# A nanobody against a DNA gyrase/topoisomerase IV subunit A-like protein

A helical surface that mixes hydrocarbon with charge poses a double problem: a binder must cover the apolar side chains without stranding their charged neighbours away from water. Such a site, with leucines lying among glutamates and arginines, was presented by a DNA gyrase/topoisomerase IV subunit A-like protein from Nocardioides aurantiacus, possibly a single domain of it. All structures and effects on binding described here were computational judgments from a model of the interface, and none was measured.

Target sequence: MAMASNDDGEQIWAKQERLTLLDALIAATSRRDEVFAVLSRSEDPERAVSELRQLLSIEEIPARAIVDLQLRRFTSGERQKLADMRAELLSELD

Starting nanobody: EVQLVESGGGLVQAGGSLRLSCVASGILLILDSIAWYRQPPGNERDWVATIPPFSAKYADSVKGRFTVSRDNAKNTLYLQMNSLEPEDTATYYCWDENNGIWGQGTLVTVSS

The predicted pose of the binder on its target:
């Protein structure tokens, strides 16, 4: 990766990764009843990660991030912060 | 309020290893693009590695020797430094590119 003073072109891949993860977290916190059902029936976190990948059509890294979320992230204010971050990130990619 | 706190620095002999930590508060760390920088004594800050959520990129001078990782539950980023050389002596900082916030730094001294 380029130095902090490099131009915007070399940062696009990092922004796209952030958007992918952000969409996964927004989906998880919106579909929280389904996510909680998976967590409640899973024997351990590894099983939960596997099922969340299928439930939300996401890869392992986002699924692990969901399993590791603090419950406070599901509050309406924290969910609004995710939405705000997404809107800002999209404007930066446009 | 966003804060980044580095730790794990110290004195190590050449060829040794050290693991630095960067603990974040006020943000969900995995959602940001975080970087490690280092500032050798009397010099400018140099880029070391950049860590968006899925991948990492490294400066040529550290490739193969330094590795980043995360612990999402602890909101912590790690820098594993192996095969350390005296030229790696520096104050190491984590930086949140998206918020423009630096940590306070942690000093690594590699003796020959």
């Amino acid at each position: 990766m380029a130095m902090a003073s490099n131009d915007d072109g070399e940062q696009i891949w990092a922004k796209q990764e952030r958007l992918t993860l952000l969409d996964a977290l927004i989906a998880a916190t919106s579909r929280r009843d389904e996510v909680f059902a998976v967590l409640s029936r899973s024997e351990d976190p590894e099983r939960a990660v596997s099922e969340l990948r299928q439930l939300l059509s996401i890869e392992e890294i986002p699924a692990r991030a969901i399993v590791d979320l603090q419950l406070r992230r599901f509050t309406s204010g924290e969910r609004q912060k995710l939405a705000d971050m997404r809107a800002e990130l999209l404007s930066e990619l446009d | 309020e966003v804060q980044l706190v580095e730790s794990g620095g110290g004195l190590v002999q050449a060829g040794g290893s050290l693991r630095l930590s960067c603990v974040a508060s006020g943000i969900l760390l995995i959602l940001d693009s975080i970087a490690w920088y280092r500032q050798p004594p009397g010099n400018e800050r140099d880029w070391v590695a950049t860590i968006p959520p899925f991948s990492a990129k490294y400066a040529d001078s550290v490739k193969g020797r330094f590795t980043v990782s995360r612990d999402n539950a602890k909101n912590t980023l790690y820098l594993q430094m192996n095969s350390l050389e005296p030229e790696d002596t520096a104050t190491y900082y984590c930086w949140d590119e998206n918020n423009g916030i630096w940590g306070q730094g942690t000093l690594v001294t590699v003796s020959s």

Residues were numbered sequentially along each chain, not by an antibody scheme. The nanobody initially met the target mainly through its CDR1 and CDR2 loops. Every substitution was in the binder, and each candidate was built on and compared with the running best, at first the starting design.

## L28M and L31F

In CDR1, Leu28 rested against target Arg73, while Leu31 packed on target Leu21, Leu22, Leu25 and Met85 and hydrogen-bonded to Arg18 through its backbone. With methionine and phenylalanine in their places, predicted binding was greatly reduced. No reliable complex emerged. A rigid ring may have fitted the apolar patch less well than leucine, although either substitution could have been responsible.

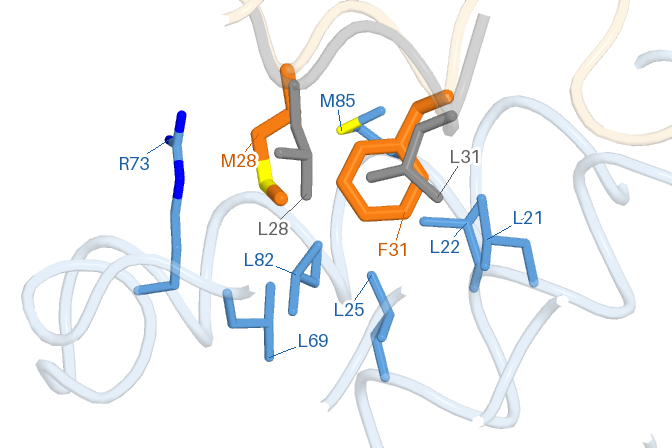
L31F and L28M near target Leu21, Leu22, Leu25, Arg73 and Met85, with old side chains gray, new ones orange and target residues blue. These views use one predicted model apiece and draw its polar contacts as dashes; the text counts only contacts that most of the models share.

## D32W and K57I

Asp32 in CDR1 only grazed target Arg18 and Met85, and Lys57 in CDR2 lay against target Trp13. Exchanging them for tryptophan and isoleucine sharply reduced predicted binding. The model found no convincing pose, so contacts offered no explanation. Lysine can lay its long, flexible chain along an indole ring, an arrangement that branched isoleucine may not have reproduced.

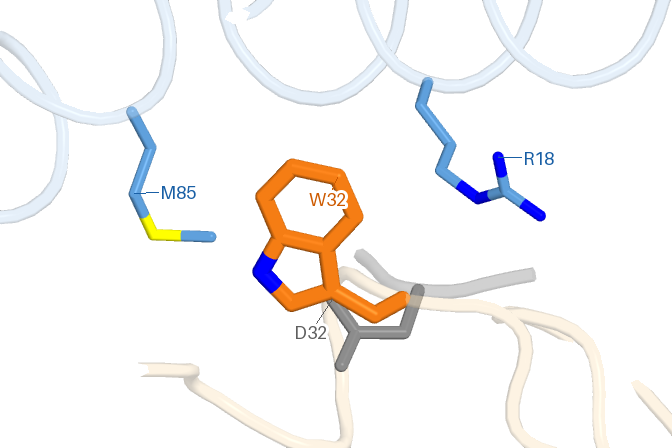
D32W beside target Arg18 and Met85.

## P53V and F54Y

This candidate altered neighbours in CDR2. Pro53 packed on target Glu17, Arg18 and Leu21; Phe54 contacted target Glu17, Thr20, Leu21, Ile61 and Pro62. Predicted binding was severely reduced, again without a dependable pose. Proline restricts the backbone, so valine may have loosened the loop, but this effect could not be separated from that of the added tyrosine hydroxyl.

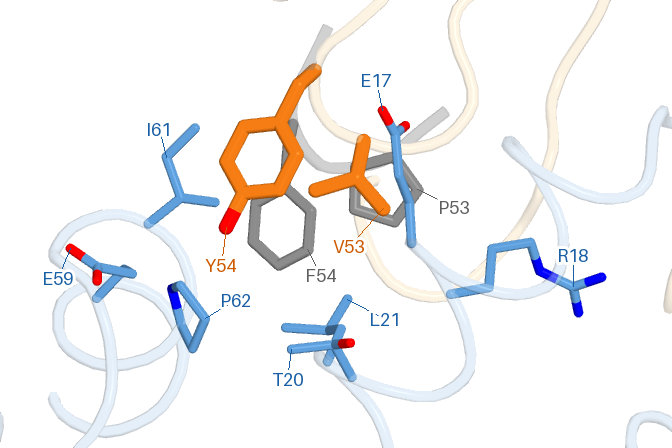
F54Y and P53V among target Glu17, Arg18, Thr20, Leu21, Ile61 and Pro62.

## D32P and N98G

Proline replaced the peripheral Asp32, and glycine replaced CDR3 Asn98, which leaned on target Arg18. The pair reduced predicted binding. Both new residues merely brushed Arg18. The lost packing might have mattered, or proline might have constrained CDR1 unfavorably.

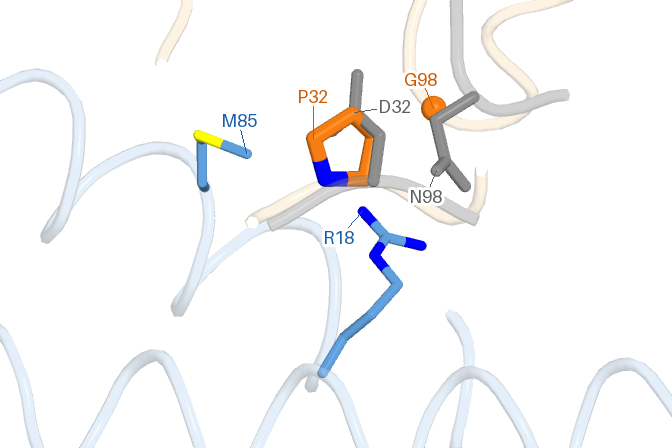
D32P and N98G near target Arg18 and Met85.

## D32N and P52A

Here Asp32 became its neutral amide, and CDR2 Pro52, which sat against target Trp13, Ala14 and Glu17, became alanine. Predicted binding improved, and this candidate became the running best. Ala52 kept all three partners, while Asn32 remained marginal beside Arg18. The contacts did not explain the gain, though a compact residue without proline's ring may have settled more easily against the helix.

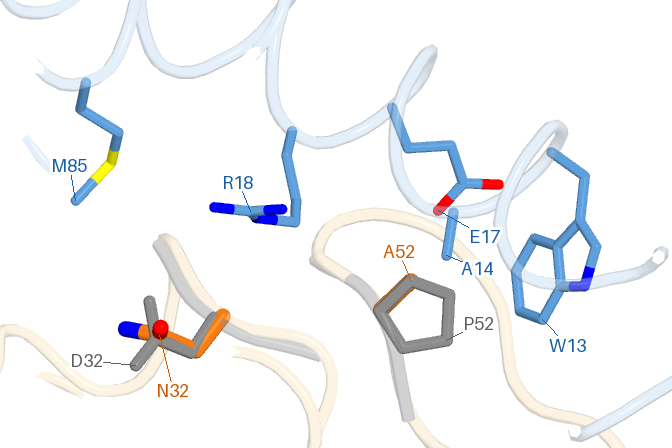
P52A and D32N beside target Trp13, Ala14, Glu17, Arg18 and Met85.

## N32D, A52G and N98D

Aspartate replaced Asn32 and Asn98, both near target Arg18, and glycine removed the Ala52 methyl group that faced target Trp13, Ala14 and Glu17. A large reduction in predicted binding followed, with no trustworthy pose. Lost packing, a more flexible CDR2 and added negative charge near an acid-rich helix were all plausible causes.

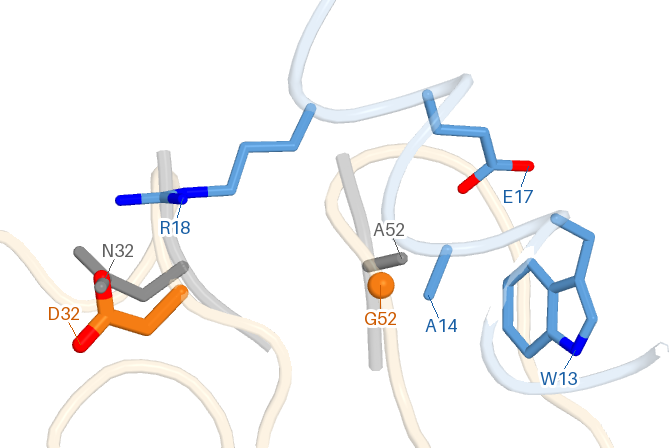
A52G and N32D near target Trp13, Ala14, Glu17 and Arg18.

## L28Q and F54Q

Glutamine replaced both Leu28, against target Arg73, and Phe54, whose ring spanned target Thr20, Leu21, Ile61 and Pro62. Predicted binding was reduced. Gln28 scarcely reached Arg73, and Gln54 retained only Glu17 and Ile61 as partners. Binder Leu31, Asn72 and Asn98 also lost contacts. A flexible amide was probably a poor substitute for a broad apolar ring.

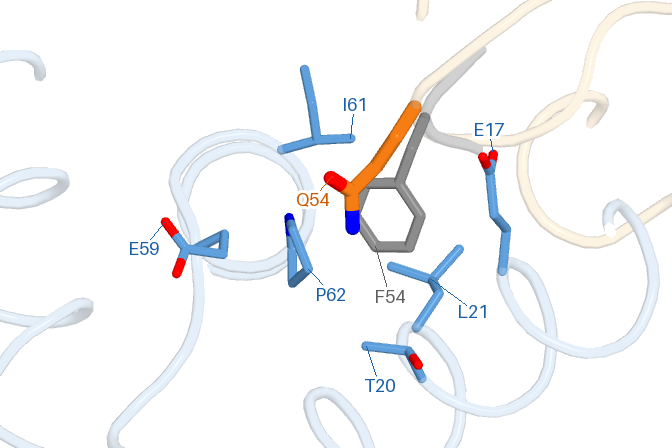
F54Q against target Glu17, Thr20, Leu21, Ile61 and Pro62.

## L31S and A52P

Serine replaced Leu31 on the target's leucine-rich patch, and proline returned in place of Ala52, beside target Trp13, Ala14 and Glu17. Together they greatly reduced predicted binding. Ser31 kept the backbone bond to Arg18 but none of the packing. The pose shifted, and neither Pro52 nor binder Lys57 packed on Trp13. Since the starting design had accommodated Pro52, the loss of leucine seemed the larger problem.

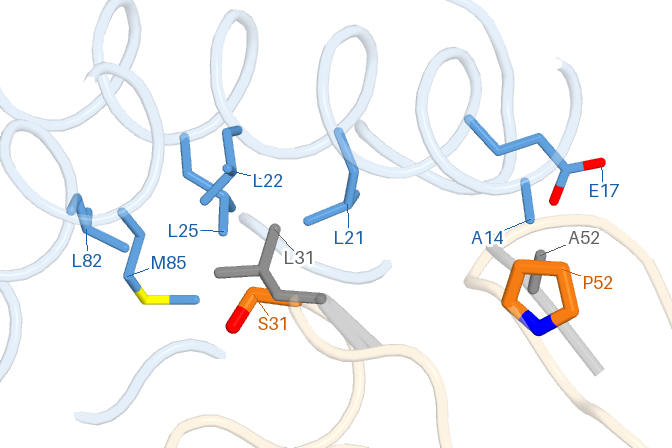
L31S and A52P near target Ala14, Glu17, Leu21, Leu22, Leu25 and Met85.

## I30Y, S33D and K57W

In CDR1, Ile30 touched target Leu21 and Ser33 skimmed target Ala14 and Arg18; Lys57 lay on target Trp13. With all three replaced, predicted binding was much reduced. Yet Tyr30 added target Leu25, Asp33 formed a salt bridge with Arg18, and Trp57 packed on target Glu10, Trp13 and Ala14, hydrogen-bonding to Glu10. Meanwhile binder Ala52 lost Trp13 and Glu17, and Phe54 lost Leu21. The new contacts apparently came at the expense of CDR2's fit.

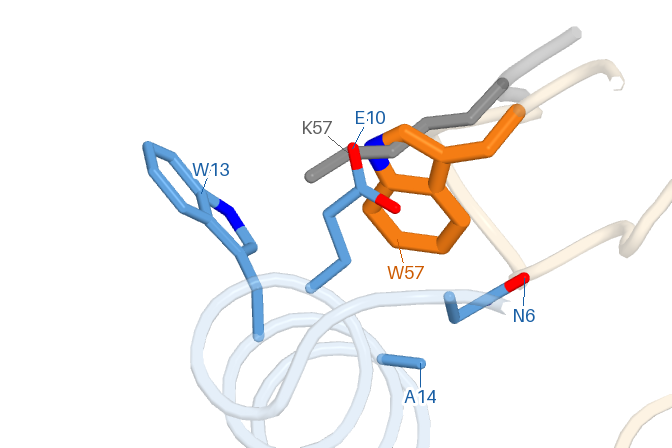
K57W beside target Glu10, Trp13 and Ala14.

## L28E, S33T and S55T

Glutamate replaced Leu28 beside target Arg73. Threonine replaced both Ser33, at the fringe of target Ala14 and Arg18, and CDR2 Ser55, which hydrogen-bonded to target Glu17. The combination improved predicted binding and was carried forward.

Glu28 formed a salt bridge with Arg73. Thr33 hydrogen-bonded to target Glu10 and packed on it and Ala14, while Thr55 kept its Glu17 bonds and reached target Trp13. Binder Asn98 stopped packing on Arg18. Threonine adds a methyl group while keeping serine's hydroxyl, which probably suited this mixed surface, but no substitution could be credited alone.

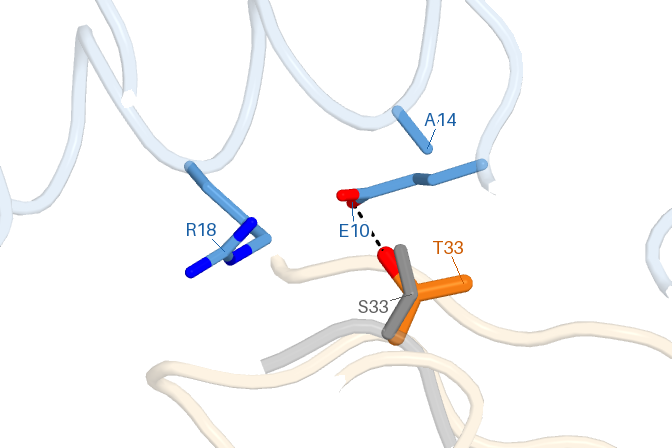
S33T near target Glu10, Ala14 and Arg18.

## L31T and A52L

This candidate shortened Leu31, on target Leu21, Leu22, Leu25 and Met85, and enlarged Ala52, against target Trp13, Ala14 and Glu17. Predicted binding was reduced. Thr31 packed only on Leu22, Leu52 missed Trp13, and binder Thr33 lost its packing. Gains elsewhere did not compensate, suggesting too little hydrocarbon at one position, too much at the other, or both.

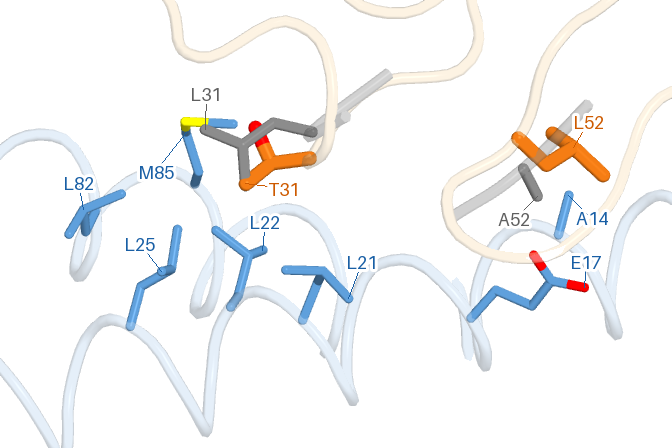
L31T and A52L near target Ala14, Glu17, Leu21, Leu22, Leu25 and Met85.

## N32Y and W95V

Tyrosine replaced Asn32, which hardly met target Arg18, and valine replaced CDR3 Trp95, which had no persistent target contact. Predicted binding was essentially unchanged, and the running best stood. Tyr32 packed on target Met85, while Val95 made no lasting contact. Both positions seemed peripheral, unless their effects cancelled.

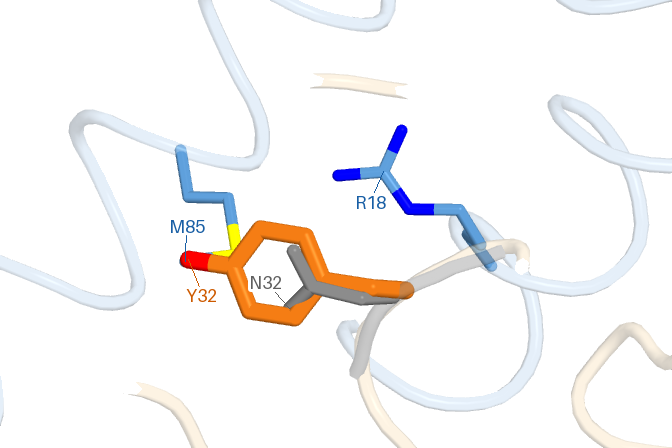
N32Y beside target Arg18 and Met85.

## P53Y and E97Q

Pro53, against target Glu17, Arg18 and Leu21, became tyrosine; CDR3 Glu97, loosely adjoining target Asn6, Gly9 and Glu10, became glutamine. The result was a steep reduction in predicted binding. Gln97 packed on Glu10. Tyr53 left Arg18 and reached target Ile61, Pro62 and Ala65, hydrogen-bonding to the Ile61 backbone. Binder Phe54 lost Leu21 and Leu31 lost Leu22, so the larger ring may have displaced well-seated neighbours.

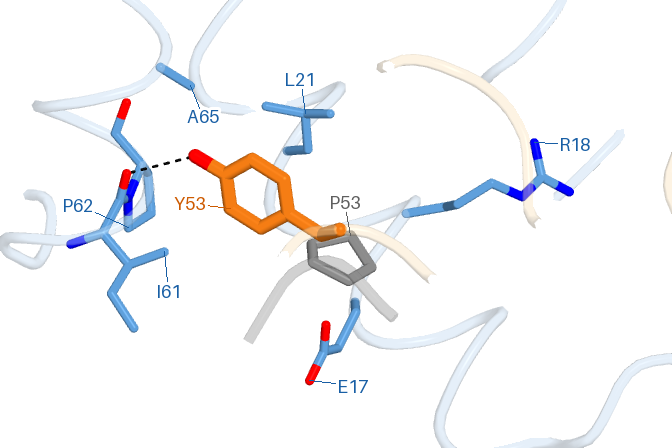
P53Y among target Glu17, Arg18, Leu21, Ile61, Pro62 and Ala65.

## F54Y and N98G

Phe54, which covered target Thr20, Leu21, Ile61 and Pro62, gained a hydroxyl, and Asn98, by now hydrogen-bonded to target Glu10, lost its side chain. This left predicted binding about the same, and neither substitution was kept. Tyr54 preserved every partner except Leu21, while Gly98 had no stable contact. Their tolerance here pointed toward P53V and D32P as causes of the earlier losses, although the background had changed.

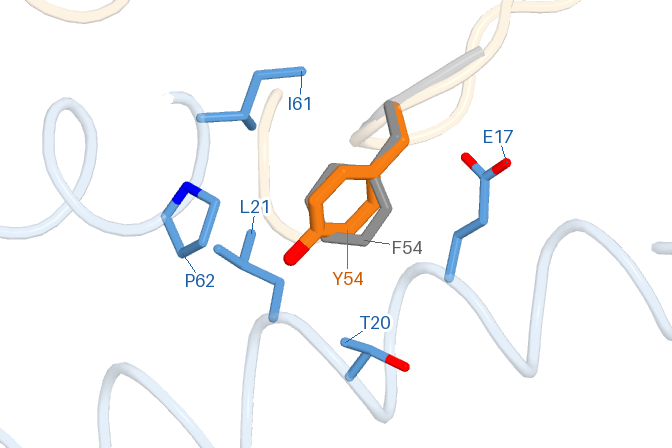
F54Y against target Glu17, Thr20, Leu21, Ile61 and Pro62.

## L31Y and N98D

Tyrosine took the place of Leu31 on the target's apolar patch, and aspartate that of Asn98 at target Glu10. Predicted binding was reduced. Tyr31 kept leucine's partners and added target Arg73 and Leu82. Asp98 formed a salt bridge with target Arg18 but also approached target Glu92, and binder Thr33 lost its hold on Glu10. Charge repulsion or a disturbed fit may have outweighed the wider coverage.

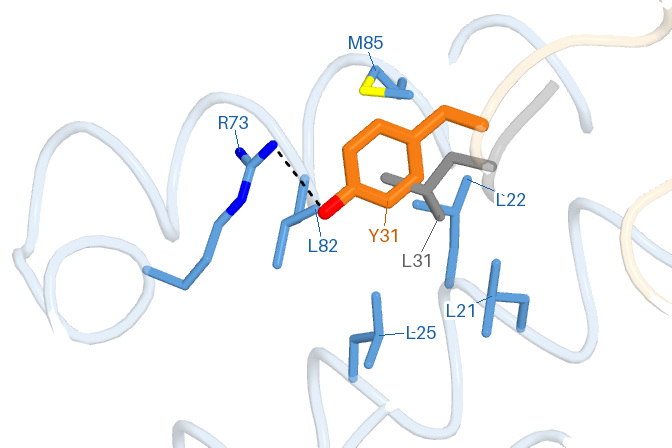
L31Y among target Leu21, Leu22, Leu25, Arg73, Leu82 and Met85.

## E28Y and G100K

Glu28, salt-bridged to target Arg73, became tyrosine, and CDR3 Gly100, without a regular target partner, became lysine. With this pair predicted binding improved, giving a new running best.

Tyr28 packed on target Leu25 and Leu69 and hydrogen-bonded to the backbone of target Ala65. Lys100 only grazed target Gly9. Binder Ile30 gained packing on Ala65, and framework Asn72 and CDR3 Asn98 gained hydrogen bonds to target Asp68 and Arg18, respectively. Ring packing anchored by a hydrogen bond plausibly outweighed the salt bridge, though lysine's charge might also have helped on this acidic target.

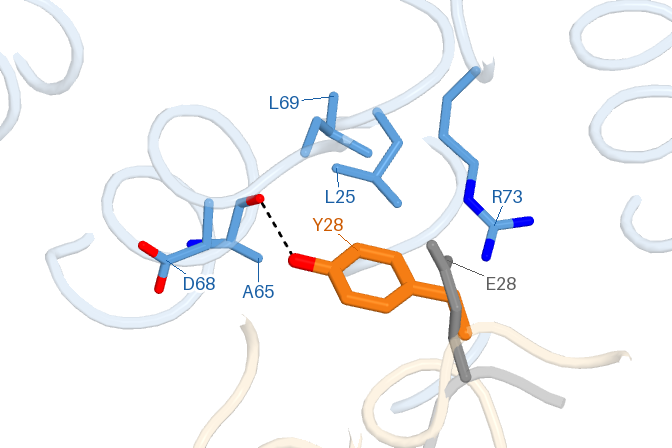
E28Y near target Leu25, Ala65, Asp68, Leu69 and Arg73.

## Y28W and L31V

Tryptophan replaced Tyr28, which engaged target Leu25, Leu69 and Ala65, and valine shortened the neighbouring Leu31, which also touched Leu25. These substitutions reduced predicted binding. Trp28 added target Arg73 and Leu82 but lacked the Ala65 bond, Val31 fell short of Leu25, and binder Asn72 lost its bond to Asp68. Extra aromatic area evidently did not make up for these losses.

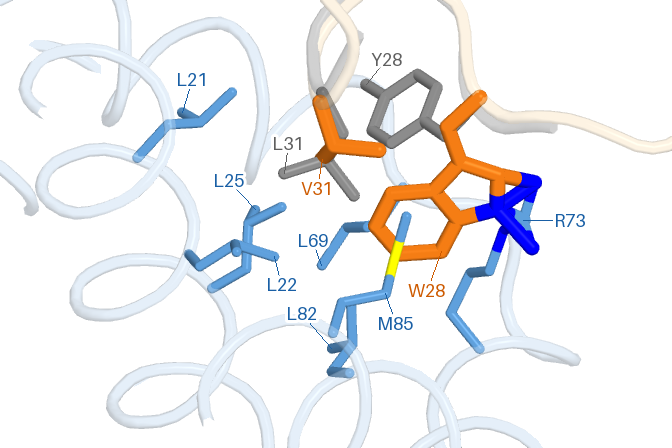
L31V and Y28W near target Leu21, Leu22, Leu25, Leu69, Arg73 and Leu82.

## I30R and P53V

Ile30, on target Leu21 and Ala65, became arginine, and Pro53, on target Glu17, Arg18 and Leu21, became valine. Predicted binding was strongly reduced. Arg30 gave up Leu21 and formed a salt bridge with target Asp68, while binder Tyr28 lost its contacts with Leu25, Leu69 and Ala65. Val53 kept proline's partners. Arginine may have pulled CDR1 out of position, though the loss of proline's rigidity could also have contributed.

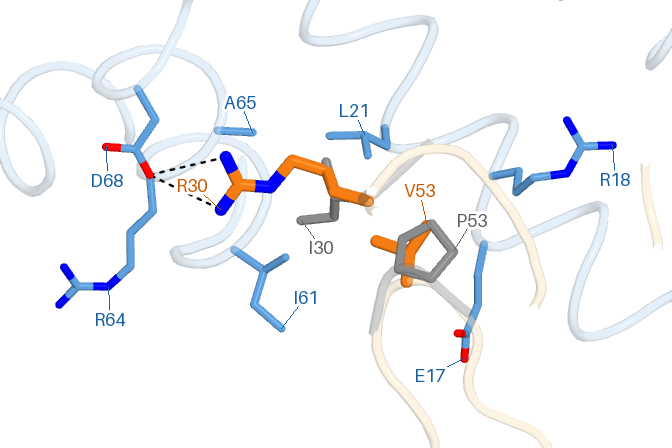
P53V and I30R near target Glu17, Arg18, Leu21, Ala65 and Asp68.

## The overall best design

The best design came from the E28Y and G100K candidate. Relative to the start it carried L28Y, D32N, S33T, P52A, S55T and G100K, with greatly improved predicted binding and a confidently modelled interface.

Final nanobody: EVQLVESGGGLVQAGGSLRLSCVASGIYLILNTIAWYRQPPGNERDWVATIAPFTAKYADSVKGRFTVSRDNAKNTLYLQMNSLEPEDTATYYCWDENNKIWGQGTLVTVSS

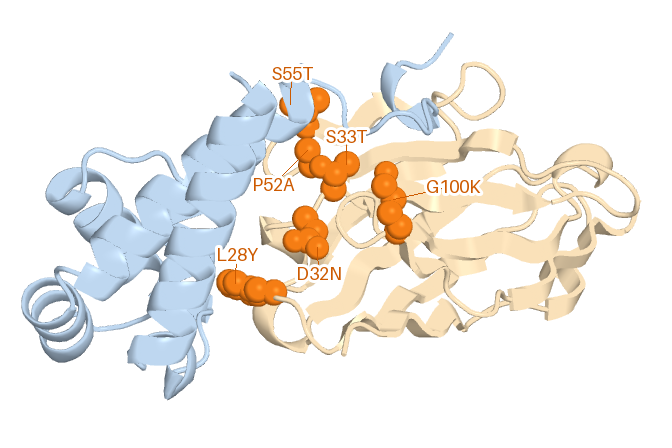
The whole final complex, with the target pale blue, the binder pale orange and side chains that differ from the start as orange spheres.

## What the predictions favored at this site

The predictions favored an apolar core supplied by two loops. In CDR1, binder Leu31 covered target Leu21, Leu22, Leu25 and Met85, and every candidate with a smaller or aromatic replacement fared worse, although each carried another substitution. Ile30 adjoined it, and Tyr28 combined leucine packing with a bond to the target backbone. In CDR2, the preferred pattern was a small Ala52, a rigid Pro53 and an aromatic ring at 54, either phenylalanine or tyrosine.

Around that core, the predictions favored threonine at binder positions 33 and 55, offering hydroxyls to target Glu10 and Glu17, with Lys57 retained against target Trp13. Binder positions 32, 95 and 98 allowed some latitude.

The substitutions to avoid were those that stripped hydrocarbon from the core, replaced Pro53, or added bulk or charge at a neighbour's expense. Salt bridges from binder positions 30, 33 and 98 all accompanied reduced predicted binding. A new contact appeared worthwhile only when the main contacts of both loops survived it.